Biochemist: The target is a riboflavin kinase from Klosneuvirinae: MEFPIRTSGVVIHGFGRGSKQLGFPTANLDIHIDNCDNGVFYGYANLPNEPKQKMVMSIGNNPHFENINKTYEVHILKNYDNDFYGEILTIEILGKIRDMKKFNSLDELIKAIEEDIEYAINKLNIKI

The starting binder is a nanobody: QVQLVESGGGLVQPGGSLRLSCAASGFTISINLVGWYRQAPGKQRELVARFTSSGRTKYADSVKGRFTISGDNAKNTVYLQMNSLKPEDTAVYYCNALEPSGDGPWGVDEYWGQGTQVTVSS

Modelled complex:
Amino acid sequence: MEFPIRTSGVVIHGFGRGSKQLGFPTANLDIHIDNCDNGVFYGYANLPNEPKQKMVMSIGNNPHFENINKTYEVHILKNYDNDFYGEILTIEILGKIRDMKKFNSLDELIKAIEEDIEYAINKLNIKI
Amino acid sequence: QVQLVESGGGLVQPGGSLRLSCAASGFTISINLVGWYRQAPGKQRELVARFTSSGRTKYADSVKGRFTISGDNAKNTVYLQMNSLKPEDTAVYYCNALEPSGDGPWGVDEYWGQGTQVTVSS
Repeated sequence: MEFPIRTSGVVIHGFGRGSKQLGFPTANLDIHIDNCDNGVFYGYANLPNEPKQKMVMSIGNNPHFENINKTYEVHILKNYDNDFYGEILTIEILGKIRDMKKFNSLDELIKAIEEDIEYAINKLNIKI
Repeated sequence: QVQLVESGGGLVQPGGSLRLSCAASGFTISINLVGWYRQAPGKQRELVARFTSSGRTKYADSVKGRFTISGDNAKNTVYLQMNSLKPEDTAVYYCNALEPSGDGPWGVDEYWGQGTQVTVSS
């Protein structure tokens, strides 16, 4: 994958409840990225007419389809009071944090996502 | 195929008890990745109880001391024991399970049951 990757897509409902129940609300995007790896990524995201925010992003296989379809799930490092299904979300993917890995407990999964967030914050706080 | 089936809901008087079950078929649950949620009419789905690690659990404040989550690996089943039920516990109760995956979203596949109705009324 060559970074940065910039794209926009409609926020759609996910196939499960997403990471909101894990304390990390996500937006599922109706997009396609050619030649992309599975993994966890960092960068920026913004709603229309709003400033960009730090984000972490999962690109993974769709558990509800048997084919090569991927899911694109974005956790924006800002608290929103309302869902924004149907809104256009613009993303800028700047790098890969890690490959996917298996977890033996919810605490391990949450800790891994918290570490992804810290990694993204540290990378994105670099001034140019 | 892969599914979660909740059972044990029903109508109960205030102060009564119910035991909900969540049985998985088509995959083996990991108890440390299972939880219970509920949704009352007009409200968002909320956490009730879930495992966070081996021997550790998390409960909503509104149910602490009254509800207990437990699991039985041999039966591929997770339970919610609900005691001292109140009218505000009326909701559809959902089971949630995460299955570790090397290629799923965030490294997991997520499954929900269809829910079981619990009604606490005089």

How does it sit?

Structural biologist: Every structure here is a model, and every binding effect is predicted from those models rather than measured. Numbering runs sequentially along each chain, with no antibody scheme. The nanobody's CDR1 and CDR2 meet the target's Ser105, Leu106 and Asp107, where a helix begins. From CDR3, Trp106 lies against the target's strands, including Val40, Val56 and Ser58.

Biochemist: What do N32G and L33M do in CDR1? Both original residues pack against the target's Ser105, Asn32 shares a backbone hydrogen bond with its Leu106, and Leu33 touches that leucine too.

Structural biologist: Predicted affinity increases greatly, and this variant becomes the incumbent, the best design so far. The pose shifts: the nanobody's Ile31 takes over Asn32's contacts, while Met33 reaches the target's Leu22 and Leu106. Glycine's freedom and methionine's flexibility may let the loop settle better, but their contributions can't be separated.

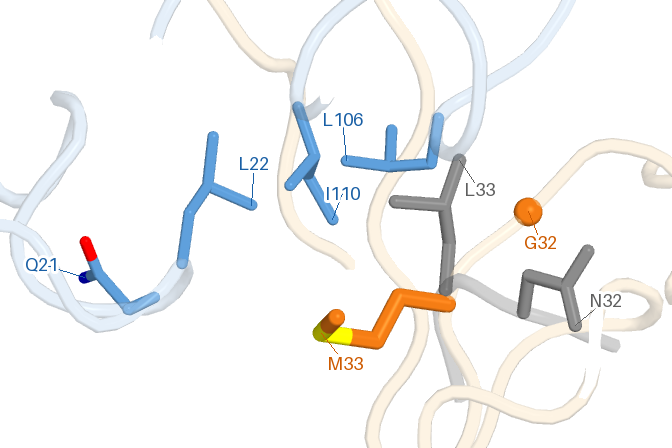
L33M and N32G near the target's Gln21, Leu22, Leu106 and Ile110, with the old binder laid onto the new pose, old side chains gray, new ones orange and target residues blue. Each close-up shows one of several predicted models, with close polar atoms joined by dashes; the discussion ignores those that don't recur across predictions.

Biochemist: And S54A with P100L? Ser54 in CDR2 hydrogen-bonds to the target's Asp107, and Pro100 in CDR3 rests on its Phe103, Ser105 and Leu106.

Structural biologist: That variant is much less likely to bind, by the model, which finds no reliable placement for it. Losing the hydroxyl or proline's rigidity could be responsible.

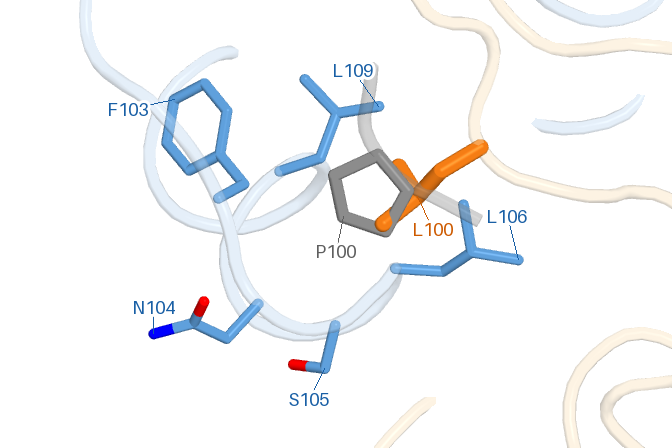
P100L beside the target's Phe103, Ser105, Leu106 and Leu109.

Biochemist: What about R56K alone? Arg56 in CDR2 forms salt bridges with the target's Asp107 and Glu114 and lies against its Ile110.

Structural biologist: Predicted affinity decreases sharply, and the docking becomes uncertain. Positive charge alone seems insufficient; arginine's longer reach and broad guanidinium group may be needed to span those carboxylates.

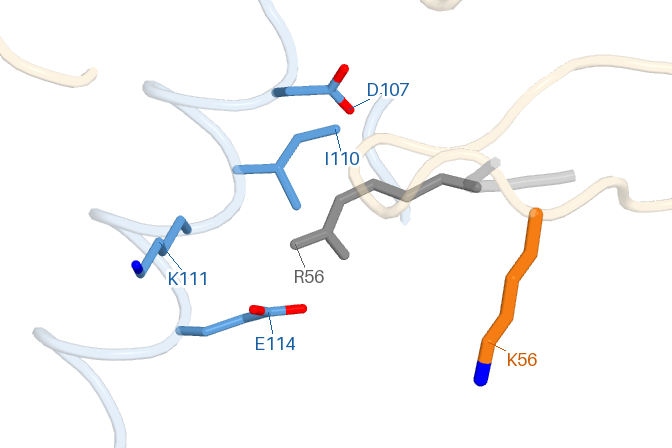
R56K, laid onto the earlier pose, near the target's Asp107, Ile110 and Glu114.

Biochemist: How do I31L and D103V fare? Ile31 contacts the target's Ser105 and the backbone of Leu106. Asp103, in CDR3, pairs with the backbone of the target's Asn61 and touches its Pro63.

Structural biologist: They give a better predicted binder, the new incumbent. Leu31 preserves isoleucine's contacts, and Val103 keeps Pro63 but loses the backbone bond. The contacts don't explain the gain.

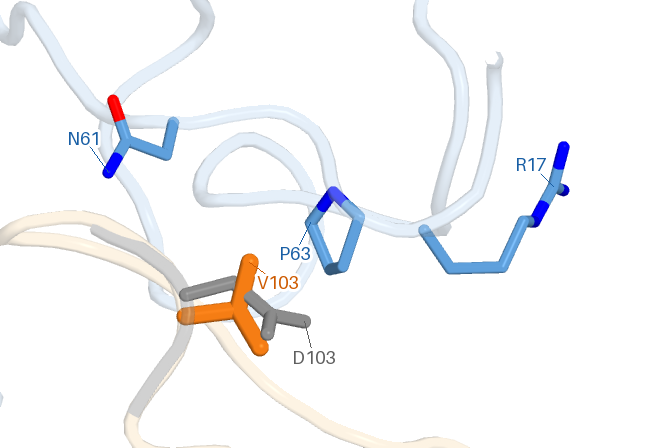
D103V near the target's Arg17, Asn61 and Pro63.

Biochemist: Take R56E with P100L. Arg56 bridges the target's Asp107 and Glu114, and Pro100 sits on its Phe103, Ser105 and Leu106.

Structural biologist: The result is a far poorer predicted binder. Glu56 has no lasting contact, plausibly repelled by the acidic patch. Leu100 additionally reaches the target's Asn104 and Leu109, but the nanobody's Leu31 loses its hold, so extra contacts at one position don't guarantee a better interface.

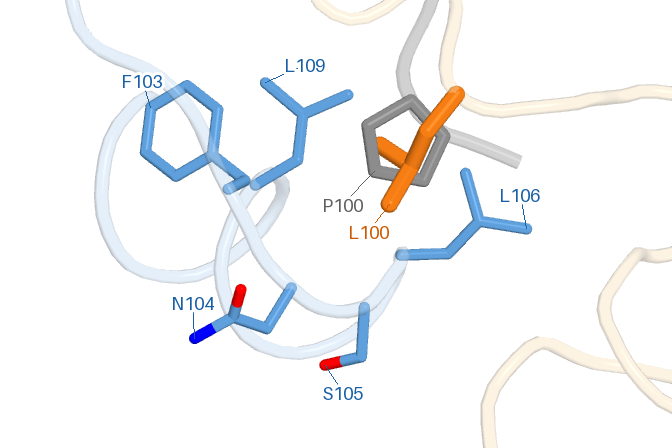
P100L among the target's Phe103, Asn104, Ser105, Leu106 and Leu109.

Biochemist: And P100N by itself, replacing that proline against the target's Phe103, Ser105 and Leu106?

Structural biologist: Predicted affinity decreases steeply. Asn100 only grazes the target, and the nanobody's Met33 and Leu98 both leave the target's Leu106. Proline probably supplies a snug nonpolar surface while holding CDR3 in shape.

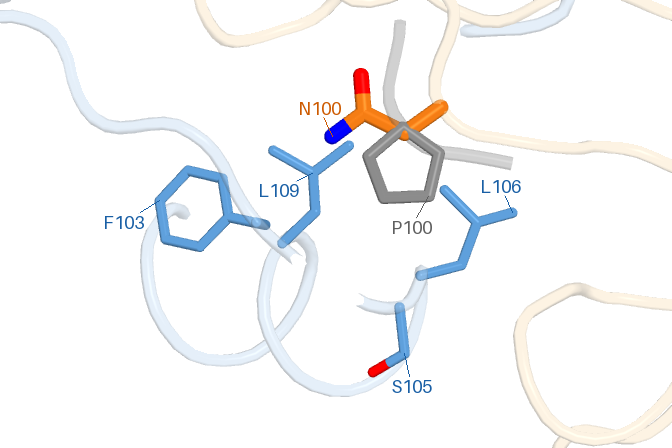
P100N beside the target's Phe103, Ser105, Leu106 and Leu109.

Biochemist: What happens with R50L and T52W in CDR2? Arg50 hydrogen-bonds to the backbone of the target's Gln21, and Thr52 to its Asp107.

Structural biologist: The model makes this variant far less likely to bind. Leu50 finds no steady partner, Trp52 just brushes the target's Asp107 and Ile110, and the nanobody's Ser54 and Arg56 lose bonds to Asp107. Tryptophan may be too bulky for that polar cluster, though R50L could contribute.

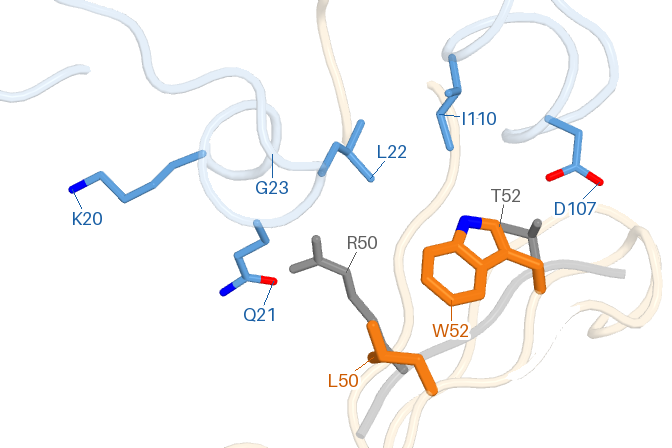
T52W and R50L near the target's Gln21, Gly23, Asp107 and Ile110.

Biochemist: Consider L31N with M33I. Leu31 touches the target's Ser105 and bonds to the Leu106 backbone, while Met33 contacts its Leu22 and Leu106.

Structural biologist: There is a large decrease in predicted affinity. Asn31 retains only the backbone bond and Ile33 only Leu106, and the nanobody's Arg56 loses the target's Ile110 and Glu114. Poorer CDR1 packing may unsettle neighboring CDR2.

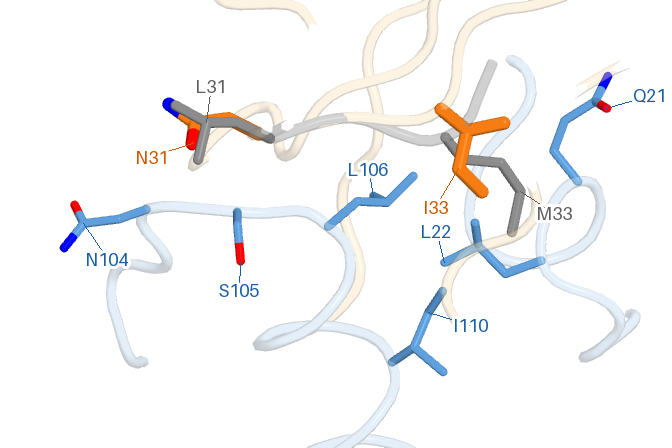
L31N and M33I near the target's Leu22, Ser105 and Leu106.

Biochemist: What does G102Y do? Gly102 in CDR3 only skims the target's Met100.

Structural biologist: Predicted affinity increases, making this the incumbent. Tyr102 lies along the target's Met100, Lys101 and Lys102, and the nanobody's Val103 and Pro105 gain backbone hydrogen bonds with the target's Asn61 and Arg98, respectively. The ring probably covers the nonpolar stretches of those long side chains, which glycine cannot do.

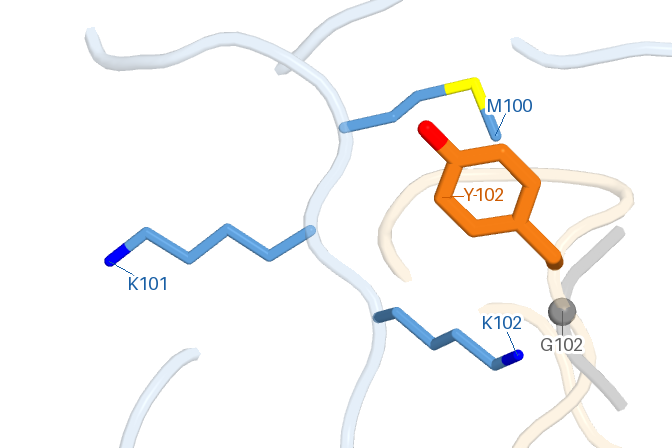
G102Y against the target's Met100, Lys101 and Lys102.

Biochemist: And R50N with S54G? Arg50 now only brushes the target's Gln21 and Gly23, while Ser54 bonds to its Asp107 through both backbone and hydroxyl.

Structural biologist: Predicted affinity is essentially unchanged, so the incumbent stays. Asn50 remains peripheral, and Gly54 keeps the backbone bond. The hydroxyl looks dispensable, although a new salt bridge between the nanobody's Glu110 and the target's Arg17 may compensate.

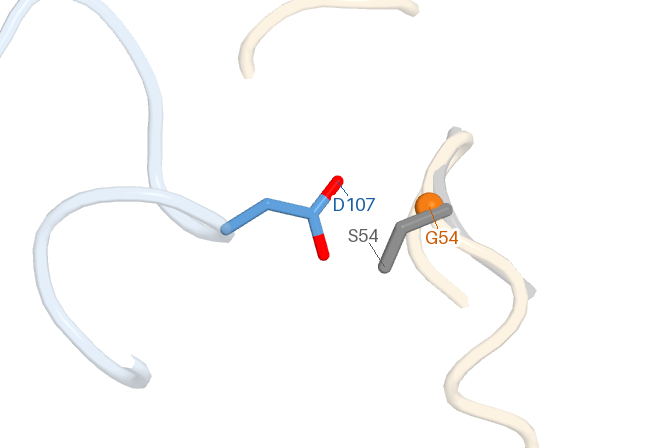
S54G beside the target's Asp107.

Biochemist: How about L31T and V103D? Leu31 touches the target's Ser105 and bonds to the Leu106 backbone, and Val103 bonds to its Asn61 backbone.

Structural biologist: This variant is about as likely to bind, by the model, and isn't carried forward. Those contacts all survive, and Asp103 adds the target's Pro63. Both positions work largely through their backbones, which may explain the tolerance.

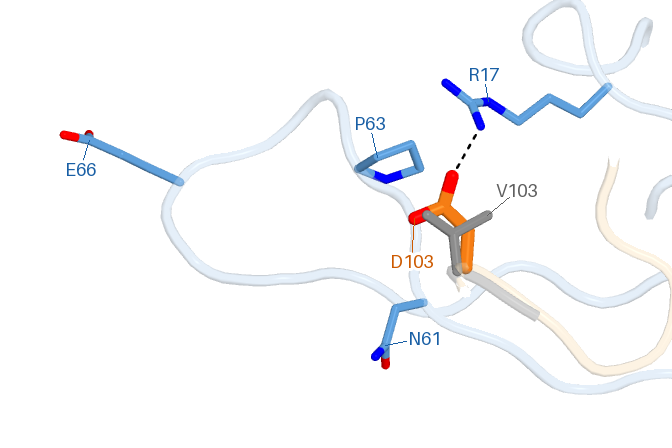
V103D near the target's Arg17, Asn61, Pro63 and Glu66.

Biochemist: What of P100I with Y102L? Pro100 rests on the target's Phe103, Ser105 and Leu106, and Tyr102 on its Met100, Lys101 and Lys102.

Structural biologist: It is a much poorer predicted binder, with no dependable pose. Staying hydrophobic isn't enough, presumably because one or both ring shapes matter.

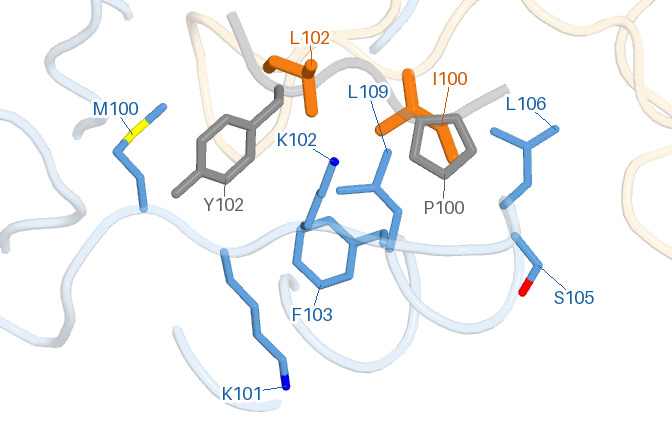
P100I and Y102L near the target's Met100, Lys101, Lys102, Phe103 and Leu106.

Biochemist: And R56Y with V103E? Arg56 has its salt bridges to the target's Asp107 and Glu114, and Val103 its backbone bond to the target's Asn61.

Structural biologist: Predicted affinity decreases. Tyr56 still packs against the target's Ile110 and hydrogen-bonds to Glu114, but offers no charge and misses Asp107. Glu103 keeps the backbone bond and adds Pro63, so the lost salt bridges are the likelier cause.

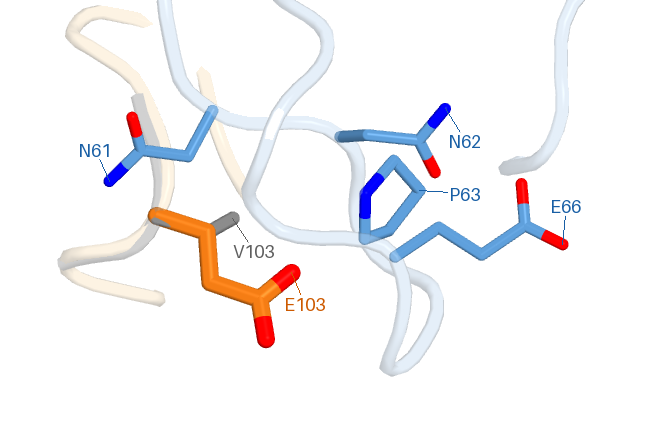
V103E near the target's Asn61, Pro63 and Glu66.

Biochemist: Take S53F with V103L. Ser53 in CDR2 bonds through its backbone to the target's Asp107, as Val103 does to the target's Asn61.

Structural biologist: The variant is less likely to bind, by the model. Leu103 holds its bond and touches the target's Pro63, but Phe53 makes no stable contact, and neighboring Ser54 loses its backbone bond to Asp107. The bulky ring may distort that turn.

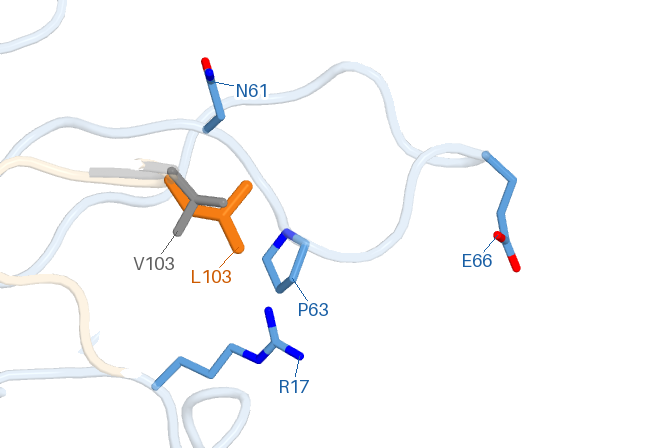
V103L near the target's Arg17, Asn61, Pro63 and Glu66.

Biochemist: What about M33I with V103D? Met33 lies against the target's Leu106, and Val103 pairs with its Asn61 backbone.

Structural biologist: Predicted affinity decreases greatly. Both contacts persist, yet CDR2 loosens around the target's Asp107, losing Arg56's salt bridge there. V103D was tolerated alongside L31T, whereas both M33I variants fare badly, so I suspect isoleucine's branching near the backbone disturbs the fit.

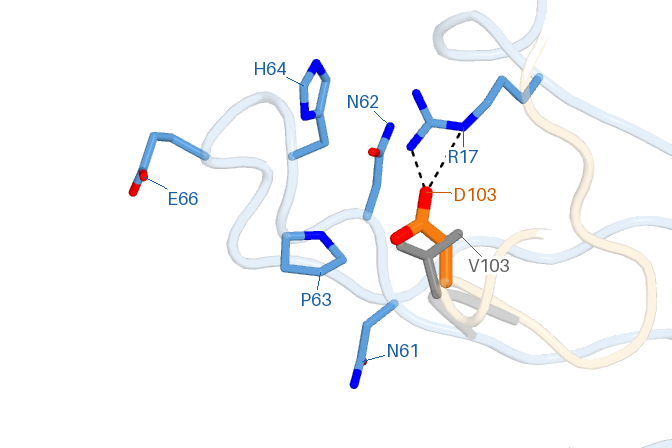
V103D near the target's Asn61, Pro63, His64 and Glu66.

Biochemist: How do S54T and L98F fare? Ser54 hydrogen-bonds to the target's Asp107, and Leu98 in CDR3 touches its Gln21 and Leu106.

Structural biologist: They make a poorer predicted binder. Thr54 touches Asp107 without hydrogen-bonding, and the nanobody's Arg56 loses its salt bridge there. Phe98 trades the target's Leu106 for Gly18. Either enlargement could be crowding its site.

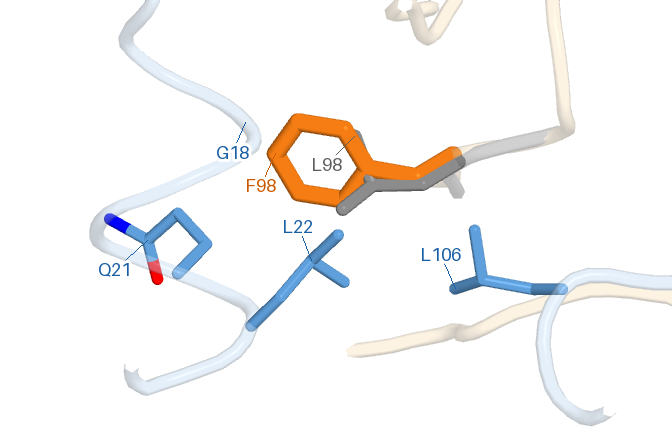
L98F among the target's Gly18, Gln21, Leu22 and Leu106.

Biochemist: And L98Y with Y102Q? Leu98 contacts the target's Gln21 and Leu106, and Tyr102 covers its Met100, Lys101 and Lys102.

Structural biologist: Predicted affinity decreases. Tyr98 keeps both partners and adds a hydrogen bond to Gln21. Gln102 bonds to the target's Phe103 backbone and retains Lys102, but gives up Met100 and Lys101. The new polar bonds may not repay the lost aromatic packing.

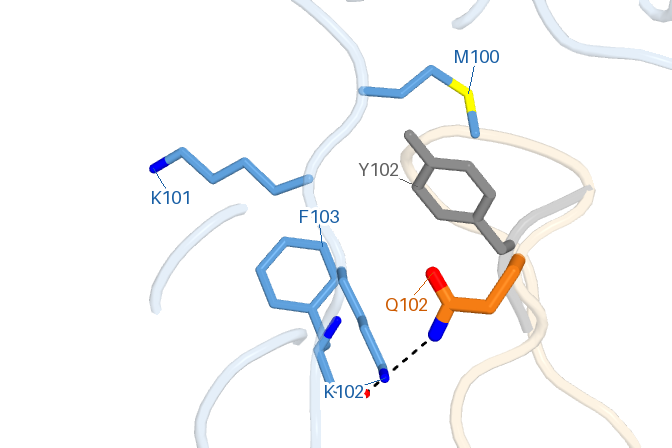
Y102Q near the target's Met100, Lys101, Lys102 and Phe103.

Biochemist: Which design is best overall?

Structural biologist: The incumbent carrying I31L, N32G, L33M, G102Y and D103V, a far better predicted binder than the start, with a confidently modelled interface: QVQLVESGGGLVQPGGSLRLSCAASGFTISLGMVGWYRQAPGKQRELVARFTSSGRTKYADSVKGRFTISGDNAKNTVYLQMNSLKPEDTAVYYCNALEPSYVGPWGVDEYWGQGTQVTVSS

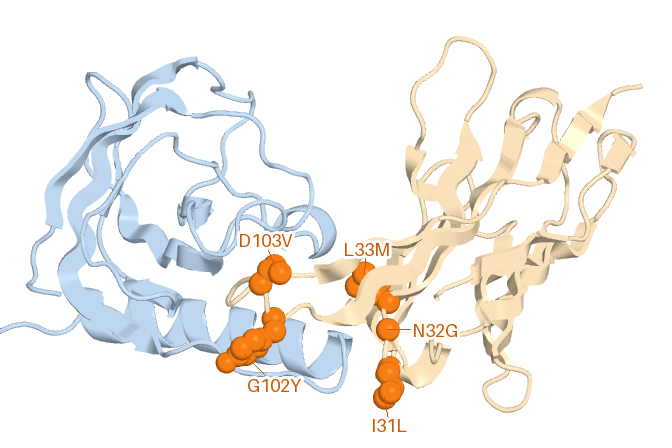
The whole final complex, with the target pale blue, the binder pale orange and side chains that differ from the start as orange spheres.

Biochemist: So what does this target want from a binder?

Structural biologist: The predictions favor a close fit around the start of its Leu106 helix. The nanobody's Met33, Leu98 and Pro100 provide nonpolar packing on that leucine, and position 31 bonds to its backbone, with Gly32 next door. The target's Asp107 suits small residues at nanobody positions 52 to 54, plus Arg56, which also reaches the target's Glu114.

In CDR3, the predictions favor aromatic Tyr102 against the target's Met100 to Lys102 loop, while position 103 appears fairly tolerant. The nanobody's Pro105 and Trp106 pack extensively against the target's strands, although no variant tests them. The predictions argue against replacing Arg56, even with lysine, or replacing Pro100. Less certainly, since these come only in paired substitutions, they disfavor isoleucine at 33 and aromatic bulk at 52, 53 or 98.